The target is the carrier domain of nonribosomal peptide synthetase 13 from Aspergillus fumigatus.

Target sequence: PMSDDNERRLQEIWAEVLQLPCEAIGREDSFLSLGGESLATMKMVALARRVGFMFAVTDVMNNTSLSTLARSRHLITEQA

Starting binder sequence: GLLLFVRYIQLVAAQVLEPDEARAVRRALDEAARENGMTDGDGPTEESIRAQHPHLRRAVPPDIALMFYQQMLWVRENMSDEQIRREVRRLQ

Here is the predicted structure of the unmutated complex.
Amino acid sequence: PMSDDNERRLQEIWAEVLQLPCEAIGREDSFLSLGGESLATMKMVALARRVGFMFAVTDVMNNTSLSTLARSRHLITEQA
Amino acid sequence: GLLLFVRYIQLVAAQVLEPDEARAVRRALDEAARENGMTDGDGPTEESIRAQHPHLRRAVPPDIALMFYQQMLWVRENMSDEQIRREVRRLQ
């Protein structure tokens, strides 16, 4: 289960991009492990930025988990 | 080659950006190719990708320009020419 609103919102974005039900997406999953690929990654990053997430494409490509992406972008992005 | 690589990045922009921004990316990459004398015989290199970044920065907001610059570097390192060709065919 998602531990906060940031994780839930990112889960919703992943579900939309990957066409998976939210129940299929756990906080420890990486985007690529769920079947994400280069184009889907760009769509996900673009959508996430619209709602305030600021993680880098390279974070996604390095298999960073949903929970970490939801956390680290808030720590990094205040100056963006 | 380089022109196929650039075409793929333009198609990705069309999929992920609003139409005006996608057109801006397309024009920026076309301009970069003309200004820097880029031809298909030169495969994408770090130098050729770096040369495109200023054109993107003038055309779209800085975070979008950085996102596409980072994606170009990743695609160069992680996708073969055949994979890129297959994706271009799929997206056209």

Every structure and binding outcome here is a computed prediction, with no experiment behind it.

The first step combines V16I, F68H and Q71E, and is predicted to weaken binding. In the parent sequence, all three binder residues lie against target M42, with V16 also touching target K43 and Q71 hydrogen-bonding to target S38. The variant has no reliable placement. Added polarity and charge around a methionine may be the cause, though the edits are not separated.

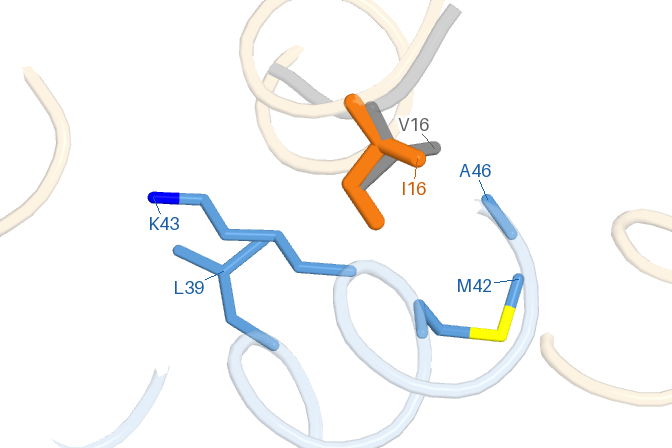
V16I, overlaid on the parent's pose near target L39, M42, K43 and A46, with the old side chain gray, the new one orange and target residues blue. In every panel, a dashed line is a polar contact in that particular model; some don't hold up in repeat predictions, and the text doesn't count them.

With Q71F and D81E, predicted affinity rises. Position 71, in the binder's fourth helix, gives up its hydrogen bond to target S38 and rests a phenyl ring against S38 and M42. Binder W74 also reaches target S38, and the backbone of binder V16 gains a hydrogen bond to target R50. Position 81 has no lasting contact before or after, so nonpolar packing by the ring is the likelier explanation. Both edits carry forward.

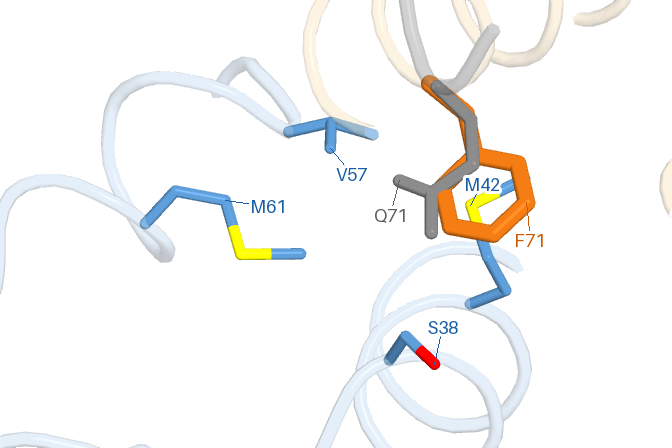
Q71F beside target S38, M42, V57 and M61.

E18D with L91W scores below the parent sequence. The shorter acid at loop position 18 keeps the salt bridge to target R50, and W91, in the binder's fifth helix, packs against target L39, which leucine only grazed. However, the backbone hydrogen bond from binder V16 to target R50 disappears, and that loss may outweigh the extra packing.

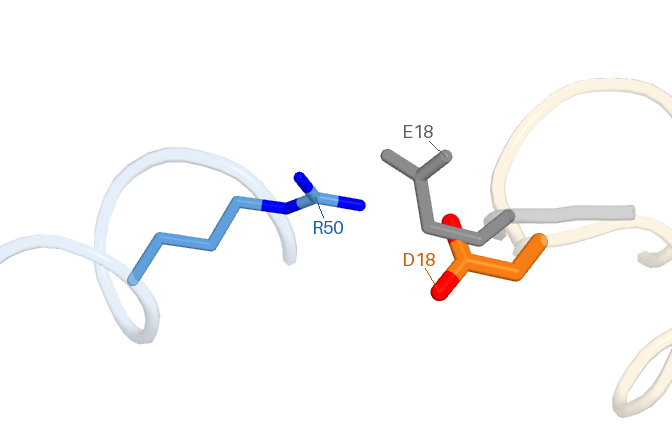
E18D and target R50.

The next step, P54A with Y69F, is predicted to strengthen binding, and both edits are kept. Neither position, in the binder's third and fourth helices respectively, holds a contact with the target before or after. Binder Q70 newly touches target A56. Any effect is probably indirect, perhaps through the way the binder's helices settle together.

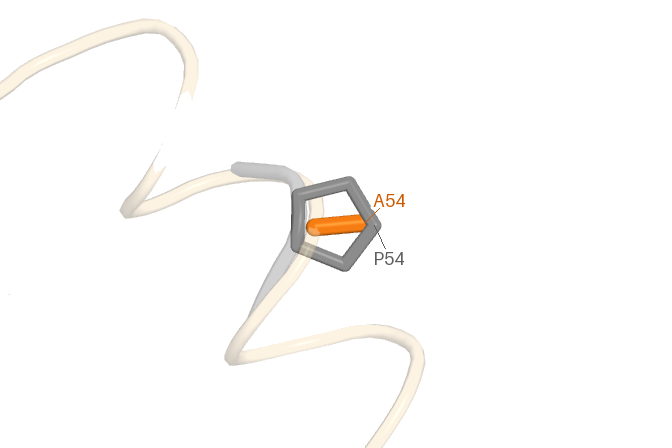
P54A, with no target residue close enough to draw.

When Q15V, R57L and E77P are made together, predicted affinity falls sharply. In the parent sequence, Q15 of the first helix lies against target L39, while binder R57 and E77 make no stable contact. The variant cannot be placed with confidence, and the contacts do not reveal which edit is responsible.

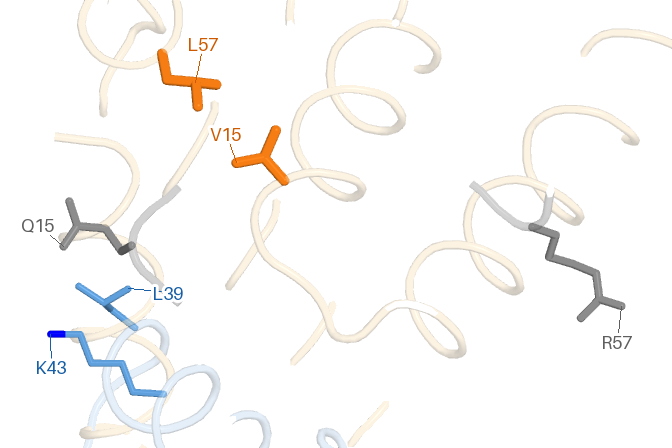
Q15V and R57L, overlaid on the parent's pose, with target L39 and K43.

M67P and W74Y, both in the fourth helix, are predicted to weaken binding. Binder M67 spans target M42, V45 and A46, whereas proline reaches only V45 and may also strain the helix. Y74 retains tryptophan's contact with target M61. Binder Q70 picks up target V57, but binder Y8 loses its hydrogen bond to target S38. Poorer coverage of the hydrophobic patch is a plausible cause.

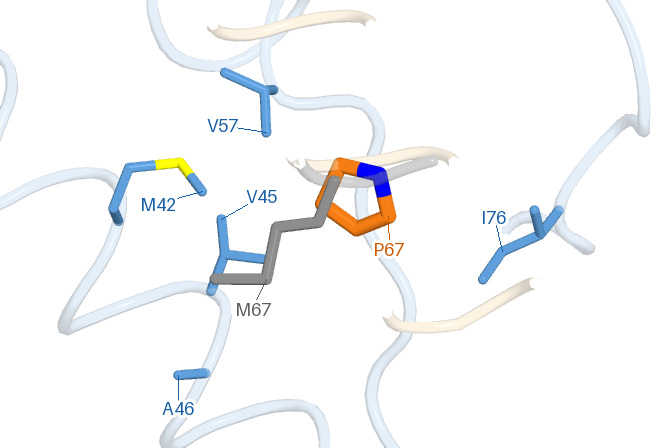
M67P among target M42, V45, A46, V57 and I76.

The combination of L17N, D63Y and M67I scores far below the parent sequence. Before the edits, binder L17 brushes target R50, D63 forms a salt bridge with target R49 and touches target M54, and M67 covers target M42, V45 and A46. Afterward, no dependable pose emerges. Removing the arginine's charge partner and shortening the flexible methionine could each contribute.

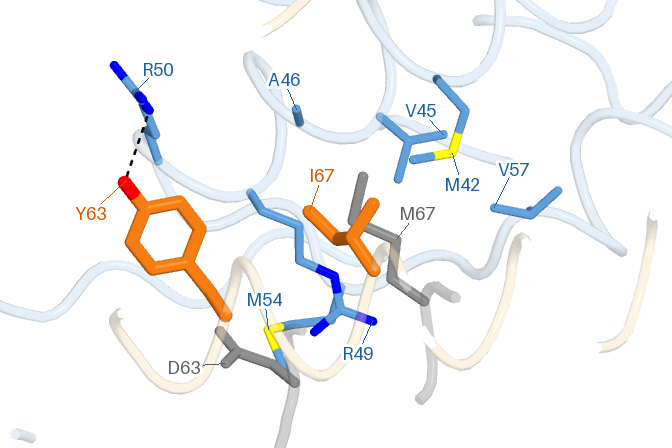
M67I and D63Y with target M42, V45, A46, R49, R50, M54 and V57.

Y8W with E21H leaves predicted affinity about the same, and the parent sequence stays. Binder Y8, in the first helix, hydrogen-bonds to target S38, while tryptophan only skims target S38 and L39. In the second helix, H21 gives up the salt bridge that E21 makes with target R49. Both polar contacts appear dispensable, the latter perhaps because binder D63 also pairs with that arginine.

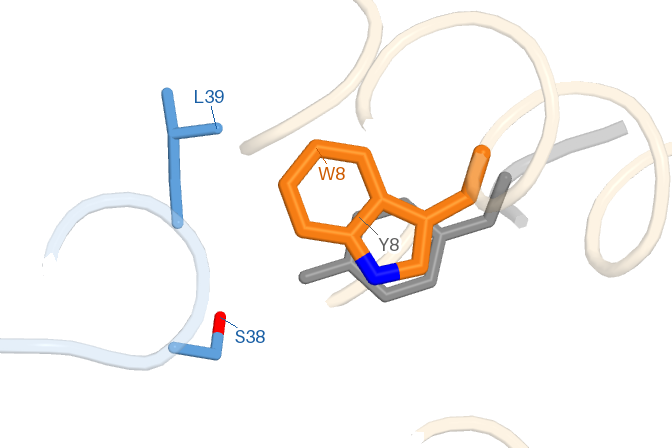
Y8W near target S38 and L39.

Predicted affinity falls with F68Y and L91F. Binder Y68 still sits against target M42, and F91 makes fuller contact with target L39 than leucine does, but binder M67 loses target A46. The added hydroxyl may disturb the packing around the methionine. Alternatively, the larger residue at 91 may be at fault, since both aromatics tried there belong to lower-scoring variants.

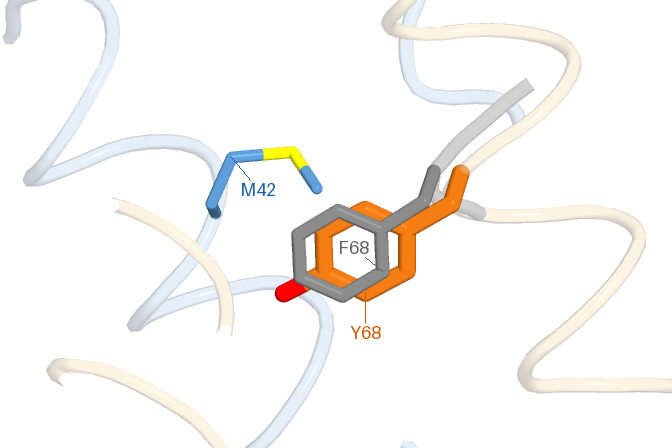
F68Y beside target M42.

A step combining Y8T, D63Y and F71I is predicted to weaken binding greatly. It alters three contact sites at once: the hydrogen bond from binder Y8 to target S38, the salt bridge from binder D63 to target R49, and the ring of binder F71 against target S38, M42 and M61. The resulting pose is uncertain. Y8 has already proved replaceable by tryptophan, so suspicion leans toward the lost acid and the lost phenyl ring.

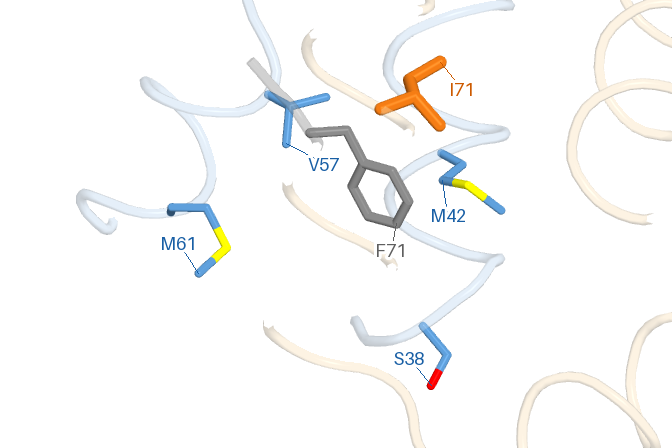
F71I with target S38, M42, V57 and M61.

Q15V, E77P and M79N together score far above the parent sequence, and all three carry forward. Position 15 moves its contact from target L39 to K43, where valine can lie along the nonpolar part of the lysine. Binder P77, in the fourth helix, and N79, in the following loop, hold no contact themselves. Binder Q70 leaves target A56 for V57 and T58 and hydrogen-bonds to the T58 backbone, while binder Y8 loses its bond to target S38.

The new seating of Q70 may account for the gain. Q15V and E77P also appeared in the much lower-scoring variant with R57L, on the same parent sequence, so R57L is harmful, M79N is helpful, or both.

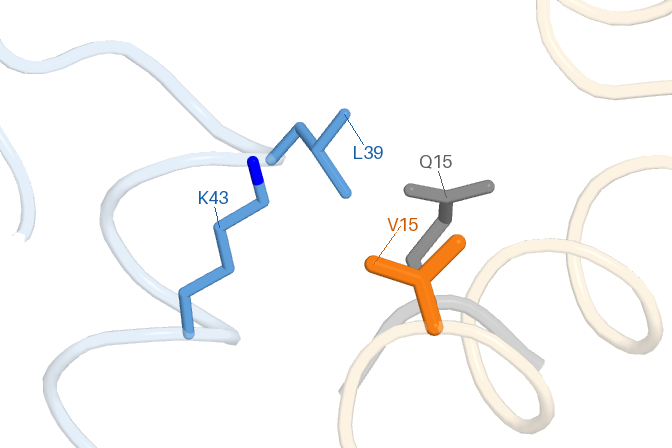
Q15V with target L39 and K43.

Y8W, G43E and E82S score about level with the parent sequence and are not adopted. Binder Y8 now only grazes target S38 and L39, and tryptophan makes no lasting contact. Binder positions 43, in a loop, and 82, in the fifth helix, have none before or after, which fits the unchanged result.

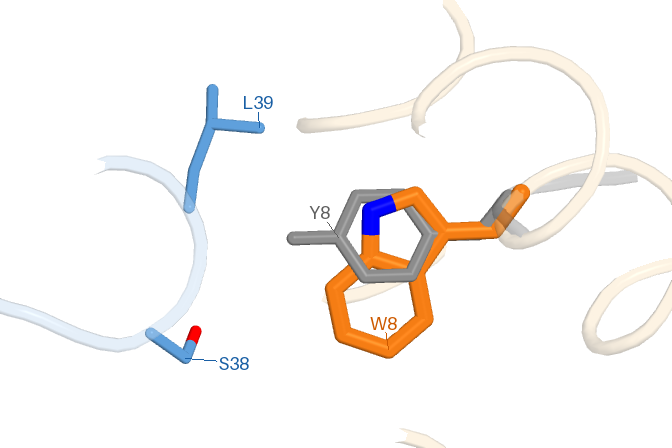
Y8W with target S38 and L39.

With D63L and I64Y, predicted affinity drops steeply. Both original residues, in the fourth helix, lie against target R49, and D63 supplies the salt bridge. Leucine cannot offset the arginine's charge, and tyrosine adds bulk next door. As with every variant so far that removes D63, no trustworthy pose is found, although that removal is never tested alone.

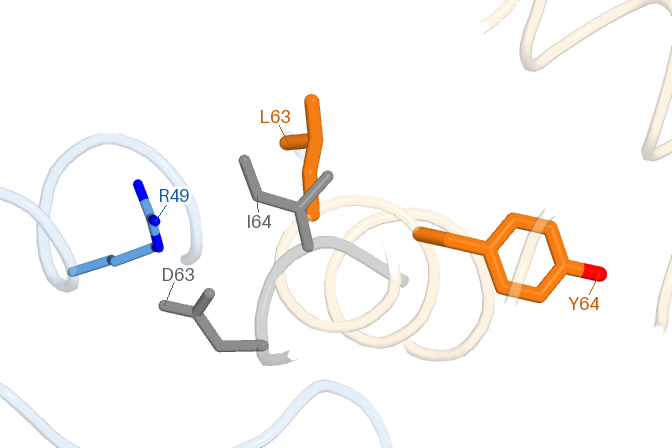
D63L and I64Y, overlaid on the parent's pose at target R49.

The pair V15R and L17R is predicted to weaken binding severely. In the parent sequence, binder V15 rests on target K43 and L17 lightly touches target R50. The variant has no well-defined placement. Two new positive charges would face an already basic surface, so repulsion is a reasonable inference.

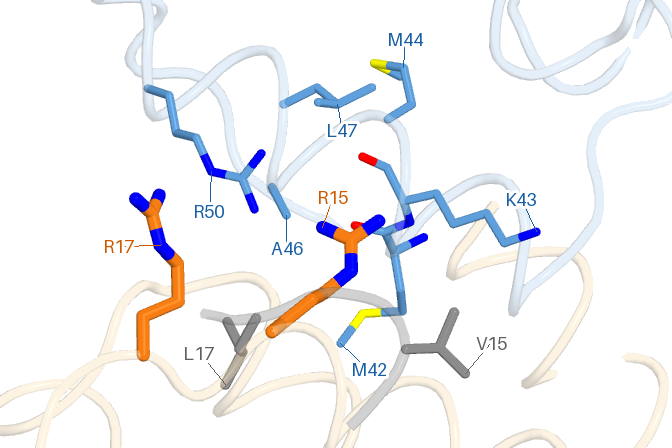
V15R and L17R, overlaid on the parent's pose, with target M42, K43, M44, A46, L47 and R50.

E18N with L91R scores far below the parent sequence. The neutral N18 barely reaches target R50, where glutamate forms a salt bridge, and R91 loses leucine's faint contact with target L39. The broken charge pair is the clearest change, though the added arginine may also be unwelcome on this target.

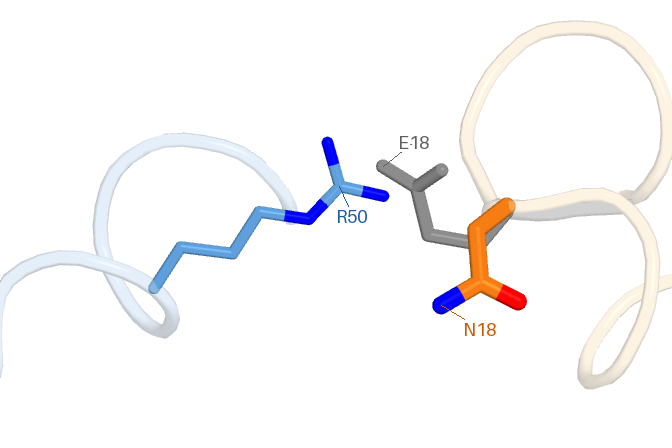
E18N and target R50.

Predicted affinity falls a long way with L17Y and F71Q. The first puts a bulky ring in the binder loop beside target R50. The second restores the starting glutamine in place of the phenyl ring on target S38 and M42. No pose is predicted with confidence. This agrees with a preference for phenylalanine at 71, but every replacement of L17 has also come in a much lower-scoring variant.

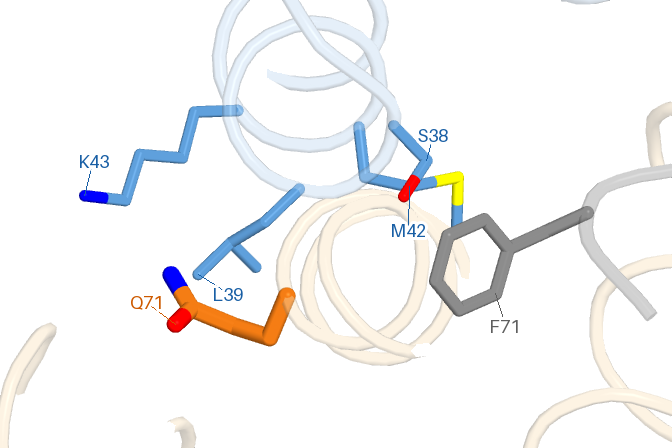
F71Q, overlaid on the parent's pose, with target S38, L39, M42 and K43.

V16A, F71M and W74Y are predicted to weaken binding substantially. Binder A16 keeps only target A46, losing M42, K43 and the backbone hydrogen bond to R50. Binder M71 leaves target S38 and lies on M42, V45 and A46, while Y74 keeps target S38, T41, V57 and M61 but not L32.

The whole binder shifts. Its Y8 and E87 gain target L39 as V12 loses it, its M67 trades target M42 for R49, and its I64 loses R49. The replacement side chains seem unable to hold the original fit, and the new contacts do not compensate.

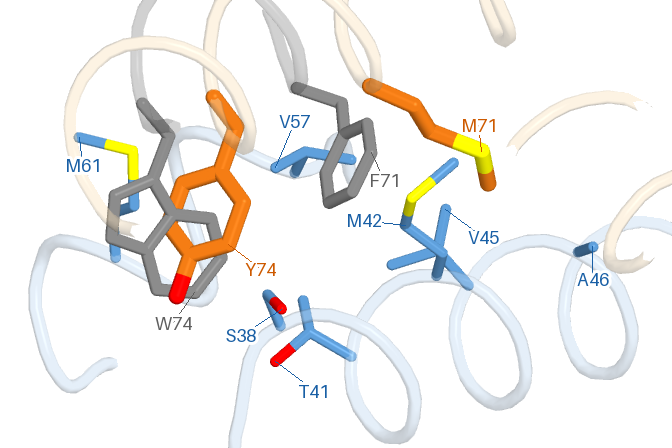
W74Y and F71M with target S38, T41, M42, V45, A46, V57 and M61.

The best design carries Q15V, P54A, Y69F, Q71F, E77P, M79N and D81E. It scores far above the starting binder, and its interface is predicted with confidence.

Final binder sequence: GLLLFVRYIQLVAAVVLEPDEARAVRRALDEAARENGMTDGDGPTEESIRAQHAHLRRAVPPDIALMFFQFMLWVRPNNSEEQIRREVRRLQ

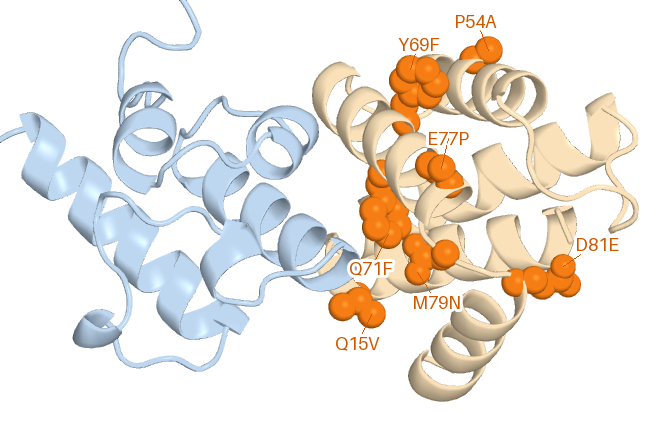
The final complex, with the target pale blue, the binder pale orange and side chains that differ from the start as orange spheres.

The predictions favor a binder that surrounds target M42 with nonpolar side chains from two helices: V12 and V16 from the first, and M67, F68 and F71 from the fourth. Binder V12 also covers target L39, and V15 lies on target K43. A large aromatic is favored at binder position 74, where tryptophan spans target L32, S38, T41, V57 and M61. Beside it, binder Q70 provides an amide that hydrogen-bonds to the backbone of target V57 and T58.

On the basic side of the site, the predictions favor an acid for each arginine: binder D63, with I64 packed alongside, for target R49, and binder E18, with the V16 backbone, for target R50. They disfavor variants that remove those acids, add positive charge near target K43 and R50, put polar groups or smaller side chains around target M42, or replace binder L17 or L91. Binder positions 8, 21, 43 and 82 appear more tolerant. Because every step changes several residues, these preferences rest on recurring patterns and remain inferences for any single position.